Designing a minibinder against the flagellar rod protein FlgC

Target, flagellar basal-body rod protein FlgC from Buchnera aphidicola: MNSLLDSFDIAASSLIAQSELKRINIKNLAYSESLIKKNNGSYEPYTPETAIVKFLPINKNEKNIGGIYIEKIIQKKKPINFIYQPNNVLANKKGYIPNNNTTPLNETIKNIDISLQYKMSVEILKTIKNLILKTLSLYEN

Starting binder, 74 residues: SRLKKILQEALDSLIGTIDILIEADDDFDDDDDDDESAEEKEEKLQAAFIVGRKLLEIIIKLLEELEKEKKEEE

Computed backbone of the complex, before any changes:
């Protein structure tokens, strides 16, 4: 029965992590074309949040078995692209505005992957539930 | 047997806990989108994980006791 506990720990920890990853992805997508005002009054593109995901070991005897968790959320700076829009009120003296580094397509692809991983974890938990229900029914008579 | 009743109650509790975990990533909770609800959701999920794990340990132990009981009855 230790393998059933291991499966529960893997699936449950993964669901918790995937829920947070989805929240981060939605935030990144929502702000993907936004400019953020700095303390000095200037503007820069939104820097997407990136979750640092770590392996959560569950079984000391089999070190490659475990779940996942989010260690921290960071904003990784990338080179800023500049777009020529001289009519933009936020354009600098040369007519350029900063452009963010995040594309909606990349965030959409991440969302599909997150959703697939989430569905897999849900199926594991449903399988655990069904196995326990069947086991109990064997003792009902 | 009393073990079967206790096992059924533990199983019902575990099912409820699993359902909480499965619903962790509901598509839209437009009614629940204030700032503190995200932190409360995380605490609820961590509590469900801890409780669910303990309930599963108890259920496994109860199943082992039920197996012993059947062997003693021949």
């Amino acid at each position: 029965m230790n393998s059933l506990l291991d499966s529960f720990d893997i699936a449950a920890s993964s669901l918790i992590a995937q829920s947070e990853l989805k929240r981060i992805n939605i935030k990144n997508l929502a702000y993907s074309e936004s400019l953020i005002k700095k303390n000095n009054g200037s503007y820069e593109p939104y820097t997407p949040e990136t979750a640092i995901v770590k392996f959560l070991p569950i079984n000391k005897n089999e070190k490659n078995i475990g779940g996942i968790y989010i260690e921290k959320i960071i904003q990784k700076k990338k080179p800023i692209n500049f777009i020529y829009q001289p009519n933009n009120v936020l354009a600098n003296k040369k007519g350029y505005i900063p452009n963010n580094n995040t594309t909606p397509l990349n965030e959409t692809i991440k969302n599909i992957d997150i959703s697939l991983q989430y569905k897999m974890s849900v199926e594991i938990l449903k399988t655990i539930k069904n196995l326990i229900l069947k086991t109990l029914s064997l003792y009902e008579n | 047997s009393r073990l079967k009743k206790i096992l059924q109650e533990a199983l019902d509790s575990l099912i409820g806990t699993i359902d909480i975990l499965i619903e962790a990533d509901d598509d839209f909770d437009d009614d629940d989108d204030d700032d503190e609800s995200a932190e409360e959701k995380e605490e609820k999920l961590q509590a469900a994980f801890i409780v669910g794990r303990k309930l599963l340990e108890i259920i496994i132990k109860l199943l082992e006791e039920l197996e012993k009981e059947k062997k003693e009855e021949e």

The site is a largely nonpolar surface formed by helices near both ends of the FlgC chain. It includes Phe8, Ile16, Leu125 and Leu136, along with charged residues such as Asp9, Glu20 and Lys129. The binder meets it with two helices joined by an acidic loop. All structures and binding effects described here are computed predictions, and none has been measured.

1. What does I22T do in the binder's first helix, where Ile22 rests against target Val122 and Lys126 and makes a backbone hydrogen bond to Tyr118? Result: Predicted affinity is lower, and the starting design remains the current lead. The candidate cannot be placed reliably on the target, so its contacts are unknown. A smaller, more polar threonine may cover this patch poorly.

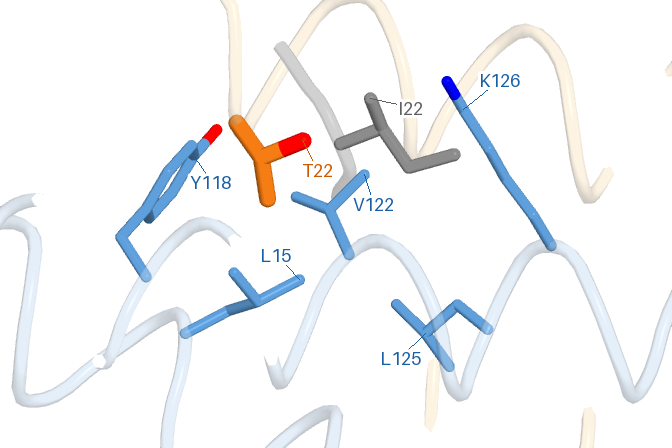
I22T, overlaid on the earlier design's pose near target Tyr118, Val122 and Lys126, with the old side chain gray, the new one orange and target residues blue. Each close-up shows one of several predicted models, with close polar atoms joined by dashes; the description keeps to bonds found in a majority of the models.

2. How does L11S fare, given that Leu11 in the first helix touches target Ile132, Leu133 and Leu136? Result: Predicted affinity is higher, and this candidate becomes the current lead. Ser11 keeps only the Leu136 contact, while binder Ala38 now meets target Arg23. The local contacts do not explain the gain, though a small shift in the binder's seating might.

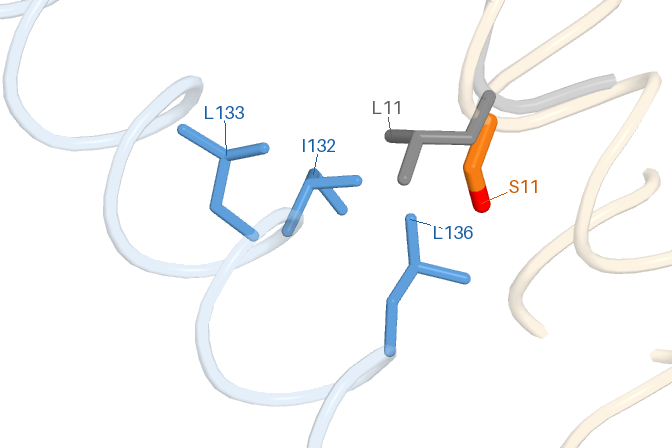
L11S beside target Ile132, Leu133 and Leu136.

3. What follows from Q8I, which replaces a first-helix glutamine that only grazes target Leu136? Result: Predicted affinity is about the same, so the substitution is not kept. Ile8 settles against Leu136, but binder Glu67 loses its hydrogen bond to target Tyr139, and the two effects may cancel.

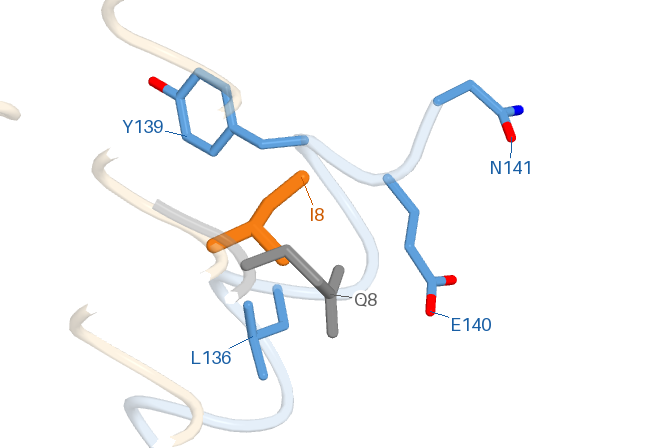
Q8I with target Leu136 and Tyr139.

4. What happens with L21M+E42I? Binder Leu21, in the first helix, contacts target Phe8 and Leu125, while Glu42, in the second, lies near the like charge of target Glu20. Result: The pair gives higher predicted affinity and joins L11S in the current lead. Met21 keeps both contacts and also reaches target Ala12 and Leu15. Ile42 lies against target Ser19 and Glu20, although binder Asp25 loses its salt bridge to target Lys22. Fuller packing by the flexible methionine and relief of charge repulsion are both plausible causes, but their shares cannot be separated.

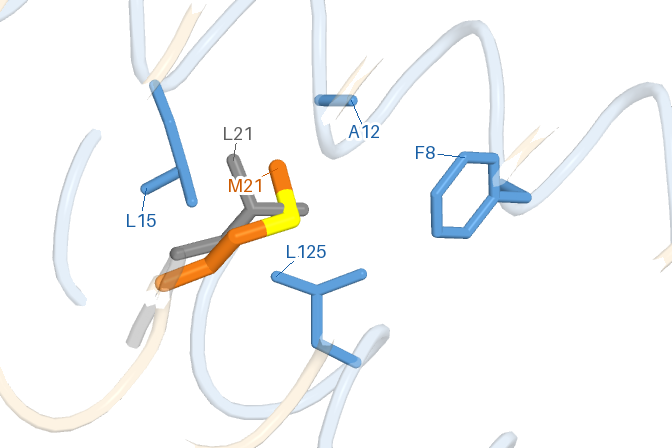
L21M among target Phe8, Ala12, Leu15 and Leu125.

5. What is the effect of I18L+D33V+D35E? In the binder, first-helix Ile18 touches target Leu125 and Lys129, loop residue Asp33 has no lasting partner, and second-helix Asp35 brushes target Arg23. Result: Predicted affinity is higher, and all three substitutions pass into the current lead. Leu18 adds target Phe8 and Ile128 to its contacts, Val33 meets target Ile26, and Glu35 lies along target Arg23 and Lys27, forming a salt bridge with the arginine. Binder Glu39 and Ile42 also reach Arg23, and binder Asp25 pairs with target Lys119. Wider nonpolar coverage and better charge pairing probably help, though no single substitution can be credited.

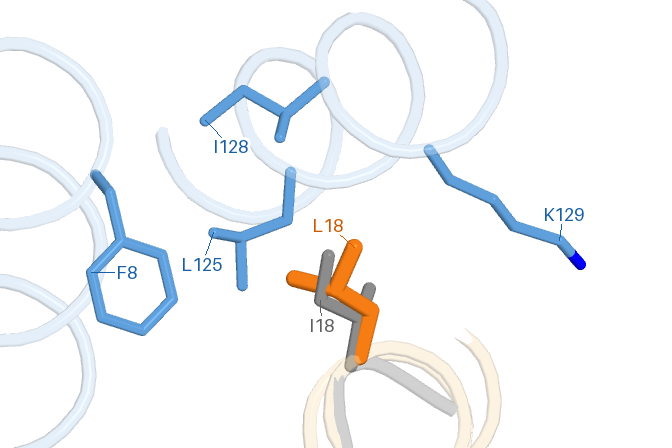
I18L among target Phe8, Leu125, Ile128 and Lys129.

6. How does D25E+A38L+Q46S compare? First-helix Asp25 touches target Tyr118 and Val122 and pairs with Lys119, while second-helix Ala38 and Gln46 contact target Arg23 and Ile16, respectively. Result: Predicted affinity hardly moves, and the current lead stands. Glu25 loses the salt bridge and Ser46 scarcely reaches Ile16, but Leu38 adds target Lys22, which also pairs with binder Asp29. Along with other shifts nearby, these gains and losses seem to balance.

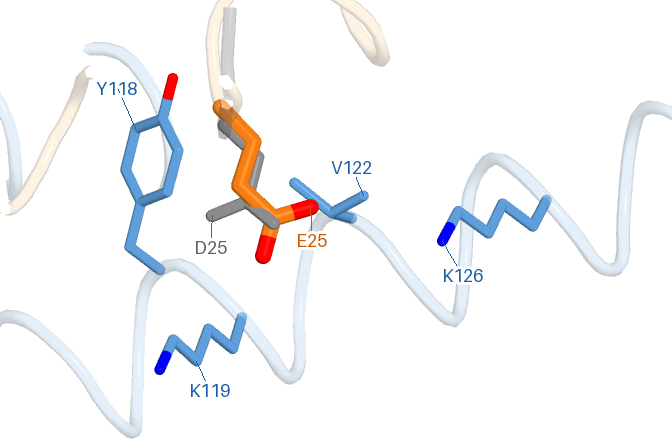
D25E near target Tyr118, Lys119 and Val122.

7. What does Q8K do, with binder Gln8 now resting on target Leu136? Result: With predicted affinity essentially unchanged, the current lead keeps its glutamine. Lys8 only skims Leu136, which suggests that this contact contributes little.

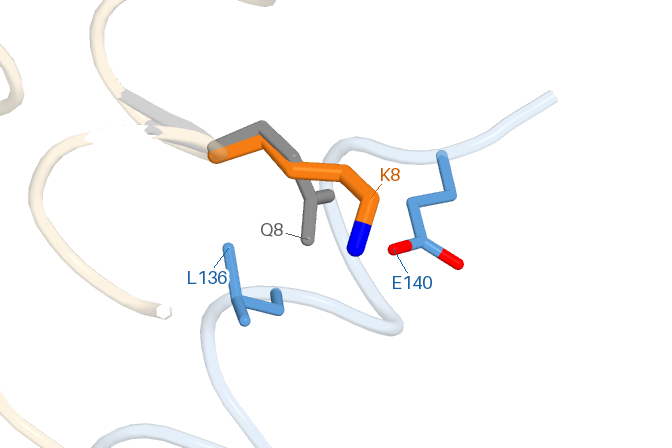
Q8K beside target Leu136 and Glu140.

8. What comes of D19S+E57I, where first-helix Asp19 forms a salt bridge with target Lys129 and second-helix Glu57 leans on target Leu5? Result: Predicted affinity is similar, and neither substitution is kept. Ser19 hydrogen-bonds to Lys129, perhaps standing in for the charge pair, and Ile57 preserves the Leu5 contact.

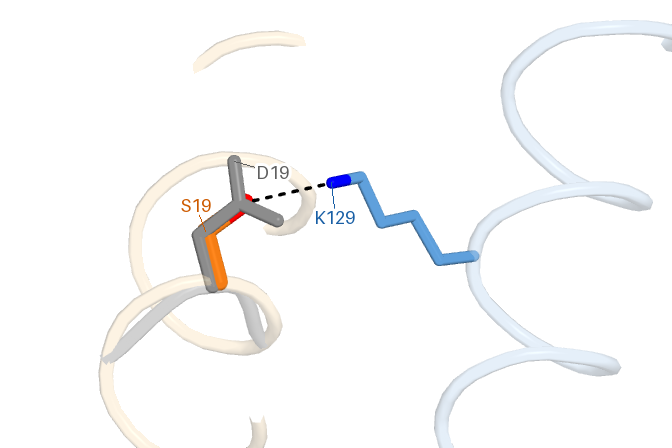
D19S with target Lys129.

9. How does E57Q+L63I fare in the second helix, where Glu57 touches target Leu5 and Leu63 touches target Thr135 and Tyr139? Result: The current lead stays, as predicted affinity is about level. Gln57 still meets Leu5, while Ile63 holds Thr135 but leaves Tyr139. Neither the charge nor that tyrosine contact appears essential.

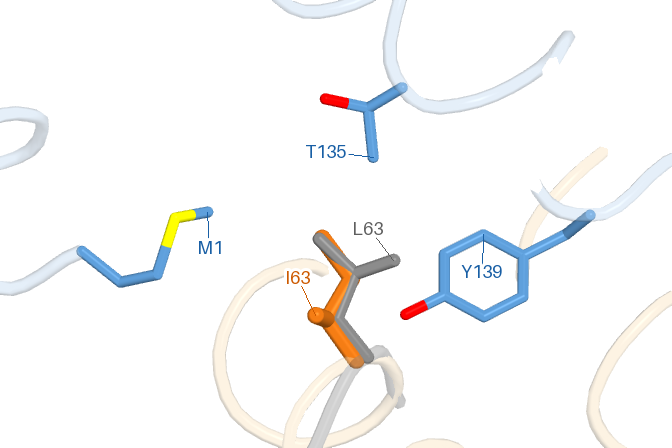
L63I near target Met1, Thr135 and Tyr139.

10. What about D19E, which lengthens the binder's acidic partner for target Lys129? Result: Predicted affinity is much the same, so Asp19 stays. Glu19 retains the salt bridge and also lies against the lysine, while binder Leu7 slips off target Leu136. The shorter acid apparently reaches far enough already.

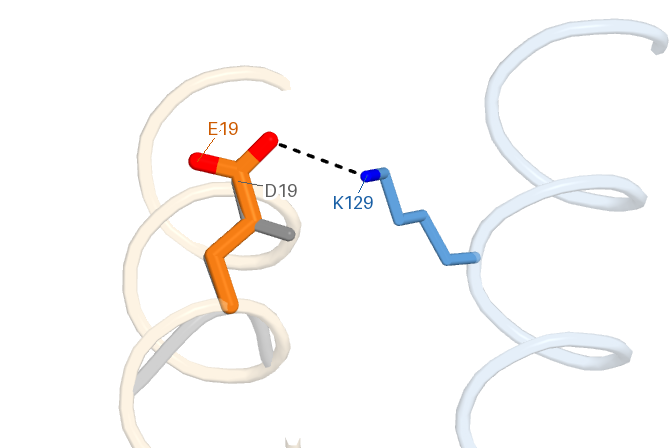
D19E with target Lys129.

11. What happens with K4V+L63A? First-helix Lys4 grazes target Tyr139 and Asn141, and binder Leu63 sits against target Thr135 and Tyr139. Result: There is no clear change in predicted affinity, and the pair is set aside. Val4 now rests on Tyr139, Ala63 hardly reaches it, and binder Leu7 loses target Leu136. This end of the interface seems tolerant of rearrangement.

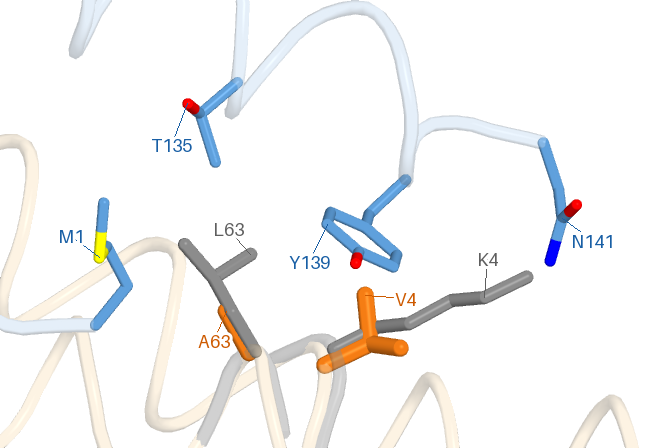
K4V+L63A around target Thr135, Tyr139 and Asn141.

12. What is the effect of I42M+F49H+G52V, all in the second helix? Ile42 contacts target Ser19, Glu20 and Arg23; Phe49 covers target Phe8, Asp9, Ala12, Ser13 and Ile16; and Gly52 just brushes target Phe8. Result: This candidate has lower predicted affinity and is dropped. Met42 misses Arg23, His49 hydrogen-bonds to Asp9 but gives up Ser13, and Val52 presses on Phe8. In the other helix, binder Leu7, Ile15 and Leu18 lose target Tyr139, Ile132 and Leu125, respectively. A polar ring on a mostly nonpolar patch, or added bulk where glycine sat, may disturb the fit, but none of the three substitutions is tested alone.

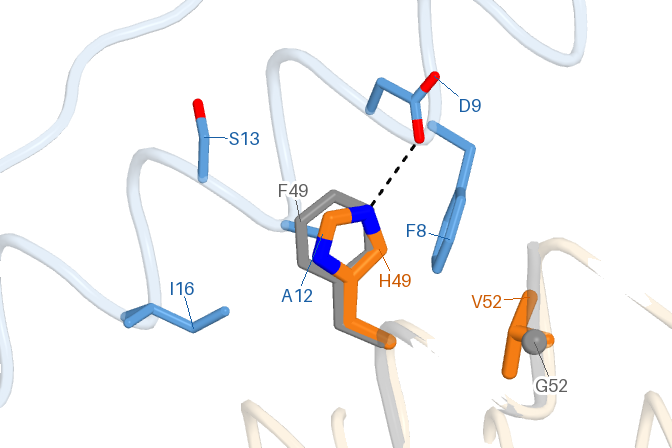
F49H+G52V with target Phe8, Asp9, Ala12, Ser13 and Ile16.

13. How does D19F+F28I compare? Binder Asp19 pairs with target Lys129, and Phe28 in the loop nestles among target Gln18, Lys22, Ile114, Ser115 and Tyr118. Result: Predicted affinity holds roughly steady, leaving the current lead in place. Phe19 finds no stable partner, Ile28 keeps Lys22 and Tyr118 and adds a backbone hydrogen bond to Lys22, and binder Asp25 loses its salt bridge. The contacts do not explain why these losses cost so little.

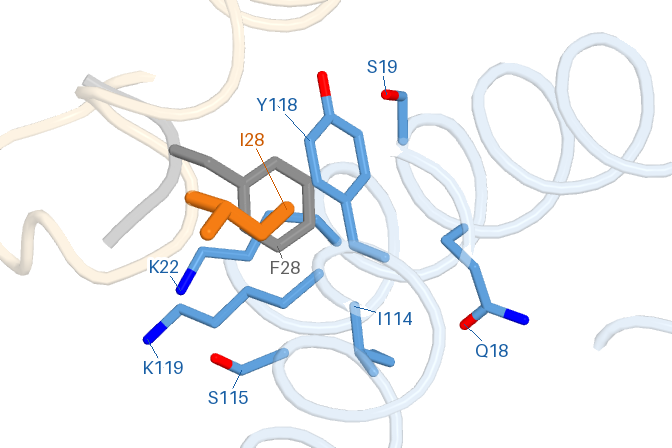
F28I among target Gln18, Lys22, Ile114, Ser115 and Tyr118.

14. What follows from D12G+L63A, given that first-helix Asp12 skims target Leu136 and binder Leu63 contacts target Thr135 and Tyr139? Result: Predicted affinity is comparable, and neither is adopted. Gly12 makes no lasting contact, and Ala63 only grazes target Met1 and Tyr139. Binder Leu7 loses Leu136, while binder Lys4 settles on Tyr139, possibly compensating.

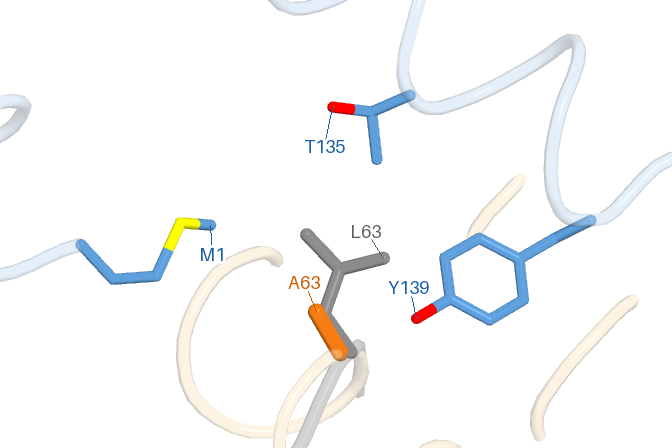
L63A near target Met1, Thr135 and Tyr139.

15. What does D12K do, reversing the charge of a binder residue that lightly touches target Leu136? Result: It leaves predicted affinity about where it was and is not kept. Lys12 lies on Leu136 as binder Leu7 leaves it, and binder Lys4 and Gln8 engage target Tyr139. Charge at this position seems to matter little.

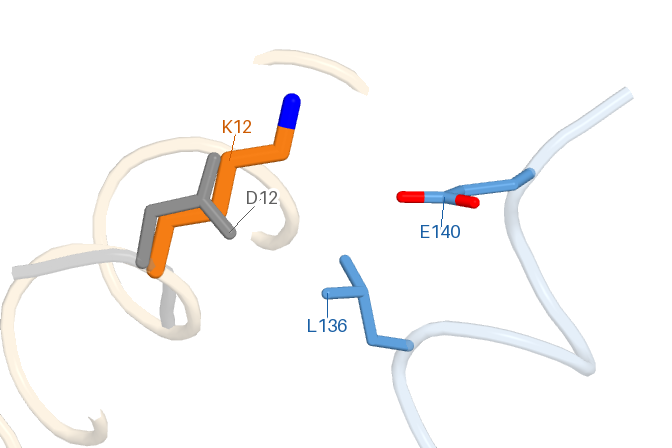
D12K beside target Leu136 and Glu140.

16. What comes of D25E+E57I+L66I? Binder Asp25 meets target Tyr118, Val122 and Lys119, while second-helix Glu57 and Leu66 touch target Leu5 and Tyr139, respectively. Result: Predicted affinity shows no real difference, so the current lead continues. Glu25 keeps only Tyr118, and each isoleucine inherits its predecessor's contact. The new side chains appear to find no extra surface to cover.

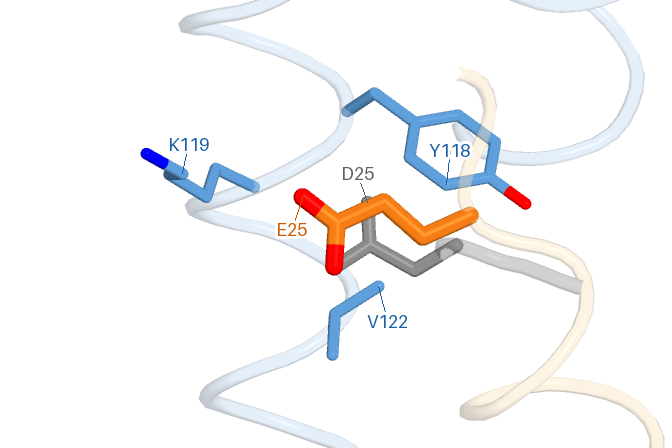
D25E with target Tyr118, Lys119 and Val122.

17. How does L14F+L56I+I60M fare? First-helix Leu14 touches target Ile132; in the second helix, Leu56 covers target Leu4, Leu5 and Phe8, and Ile60 meets target Met1. Result: Predicted affinity is nearly the same, and the set is not carried forward. Phe14 adds target Phe8 and Ile128 and Met60 keeps Met1, but binder Ile56 and Arg53 both lose Phe8. Coverage of that ring may simply pass from one helix to the other.

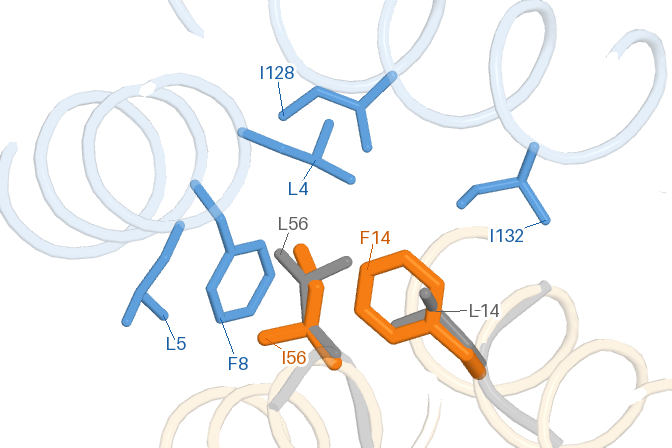
L14F+L56I with target Leu4, Leu5, Phe8, Ile128 and Ile132.

18. What happens with D25E+Q46S, where binder Asp25 touches target Tyr118 and Val122 and pairs with Lys119, and binder Gln46 rests on target Ile16? Result: Predicted affinity is little changed, and the current lead remains. Glu25 touches all three partners without forming the salt bridge, and Ser46 almost leaves Ile16. Neither interaction appears decisive.

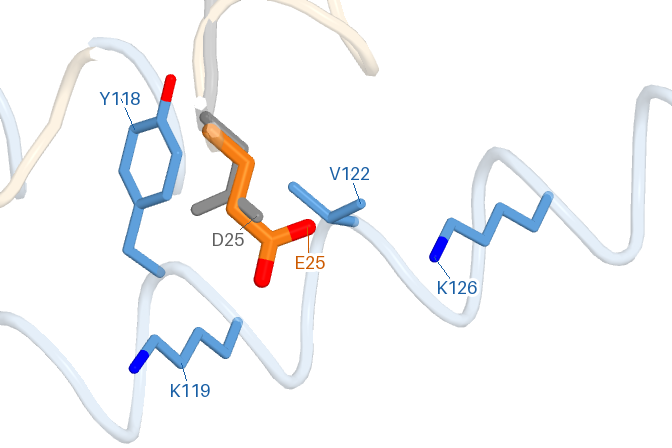
D25E near target Tyr118, Lys119, Val122 and Lys126.

The best design overall is candidate 5, which carries L11S+I18L+L21M+D33V+D35E+E42I. Its predicted affinity is far higher than that of the starting binder, and its interface is modelled with confidence.

Final binder: SRLKKILQEASDSLIGTLDIMIEADDDFDDDDVDEESAEEKIEKLQAAFIVGRKLLEIIIKLLEELEKEKKEEE

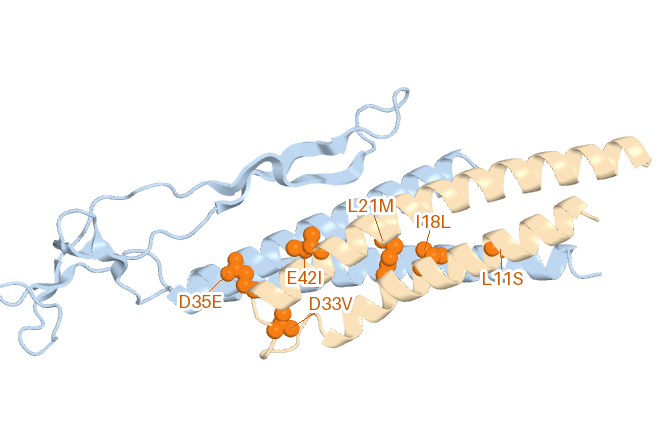
The whole final complex, with the target pale blue, the binder pale orange and side chains that differ from the start as orange spheres.

What does FlgC want from a binder? The predictions favor a nonpolar core spanning the target helices. Binder Leu18 and Met21 each bridge target Phe8 and Leu125, binder Ile22 covers target Val122, and the aromatic ring of binder Phe49 spreads from target Phe8 to Ile16. Binder Leu14, Ile15 and Leu56 extend this face, although position 11 does better with a small serine than with leucine.

Near the binder's loop, the predictions favor valine at 33 against target Ile26, glutamate at 35 against target Arg23, and isoleucine instead of an acid at 42, beside target Glu20. These choices, like Leu18 and Met21, are supported only in combination. The substitutions tried at binder positions 4, 8, 12, 19, 25, 46, 57, 63 and 66 make little predicted difference, even when a salt bridge is lost. The changes to avoid are threonine at 22 and the combination of histidine at 49, valine at 52 and methionine at 42, both of which bring a more polar side chain into the core.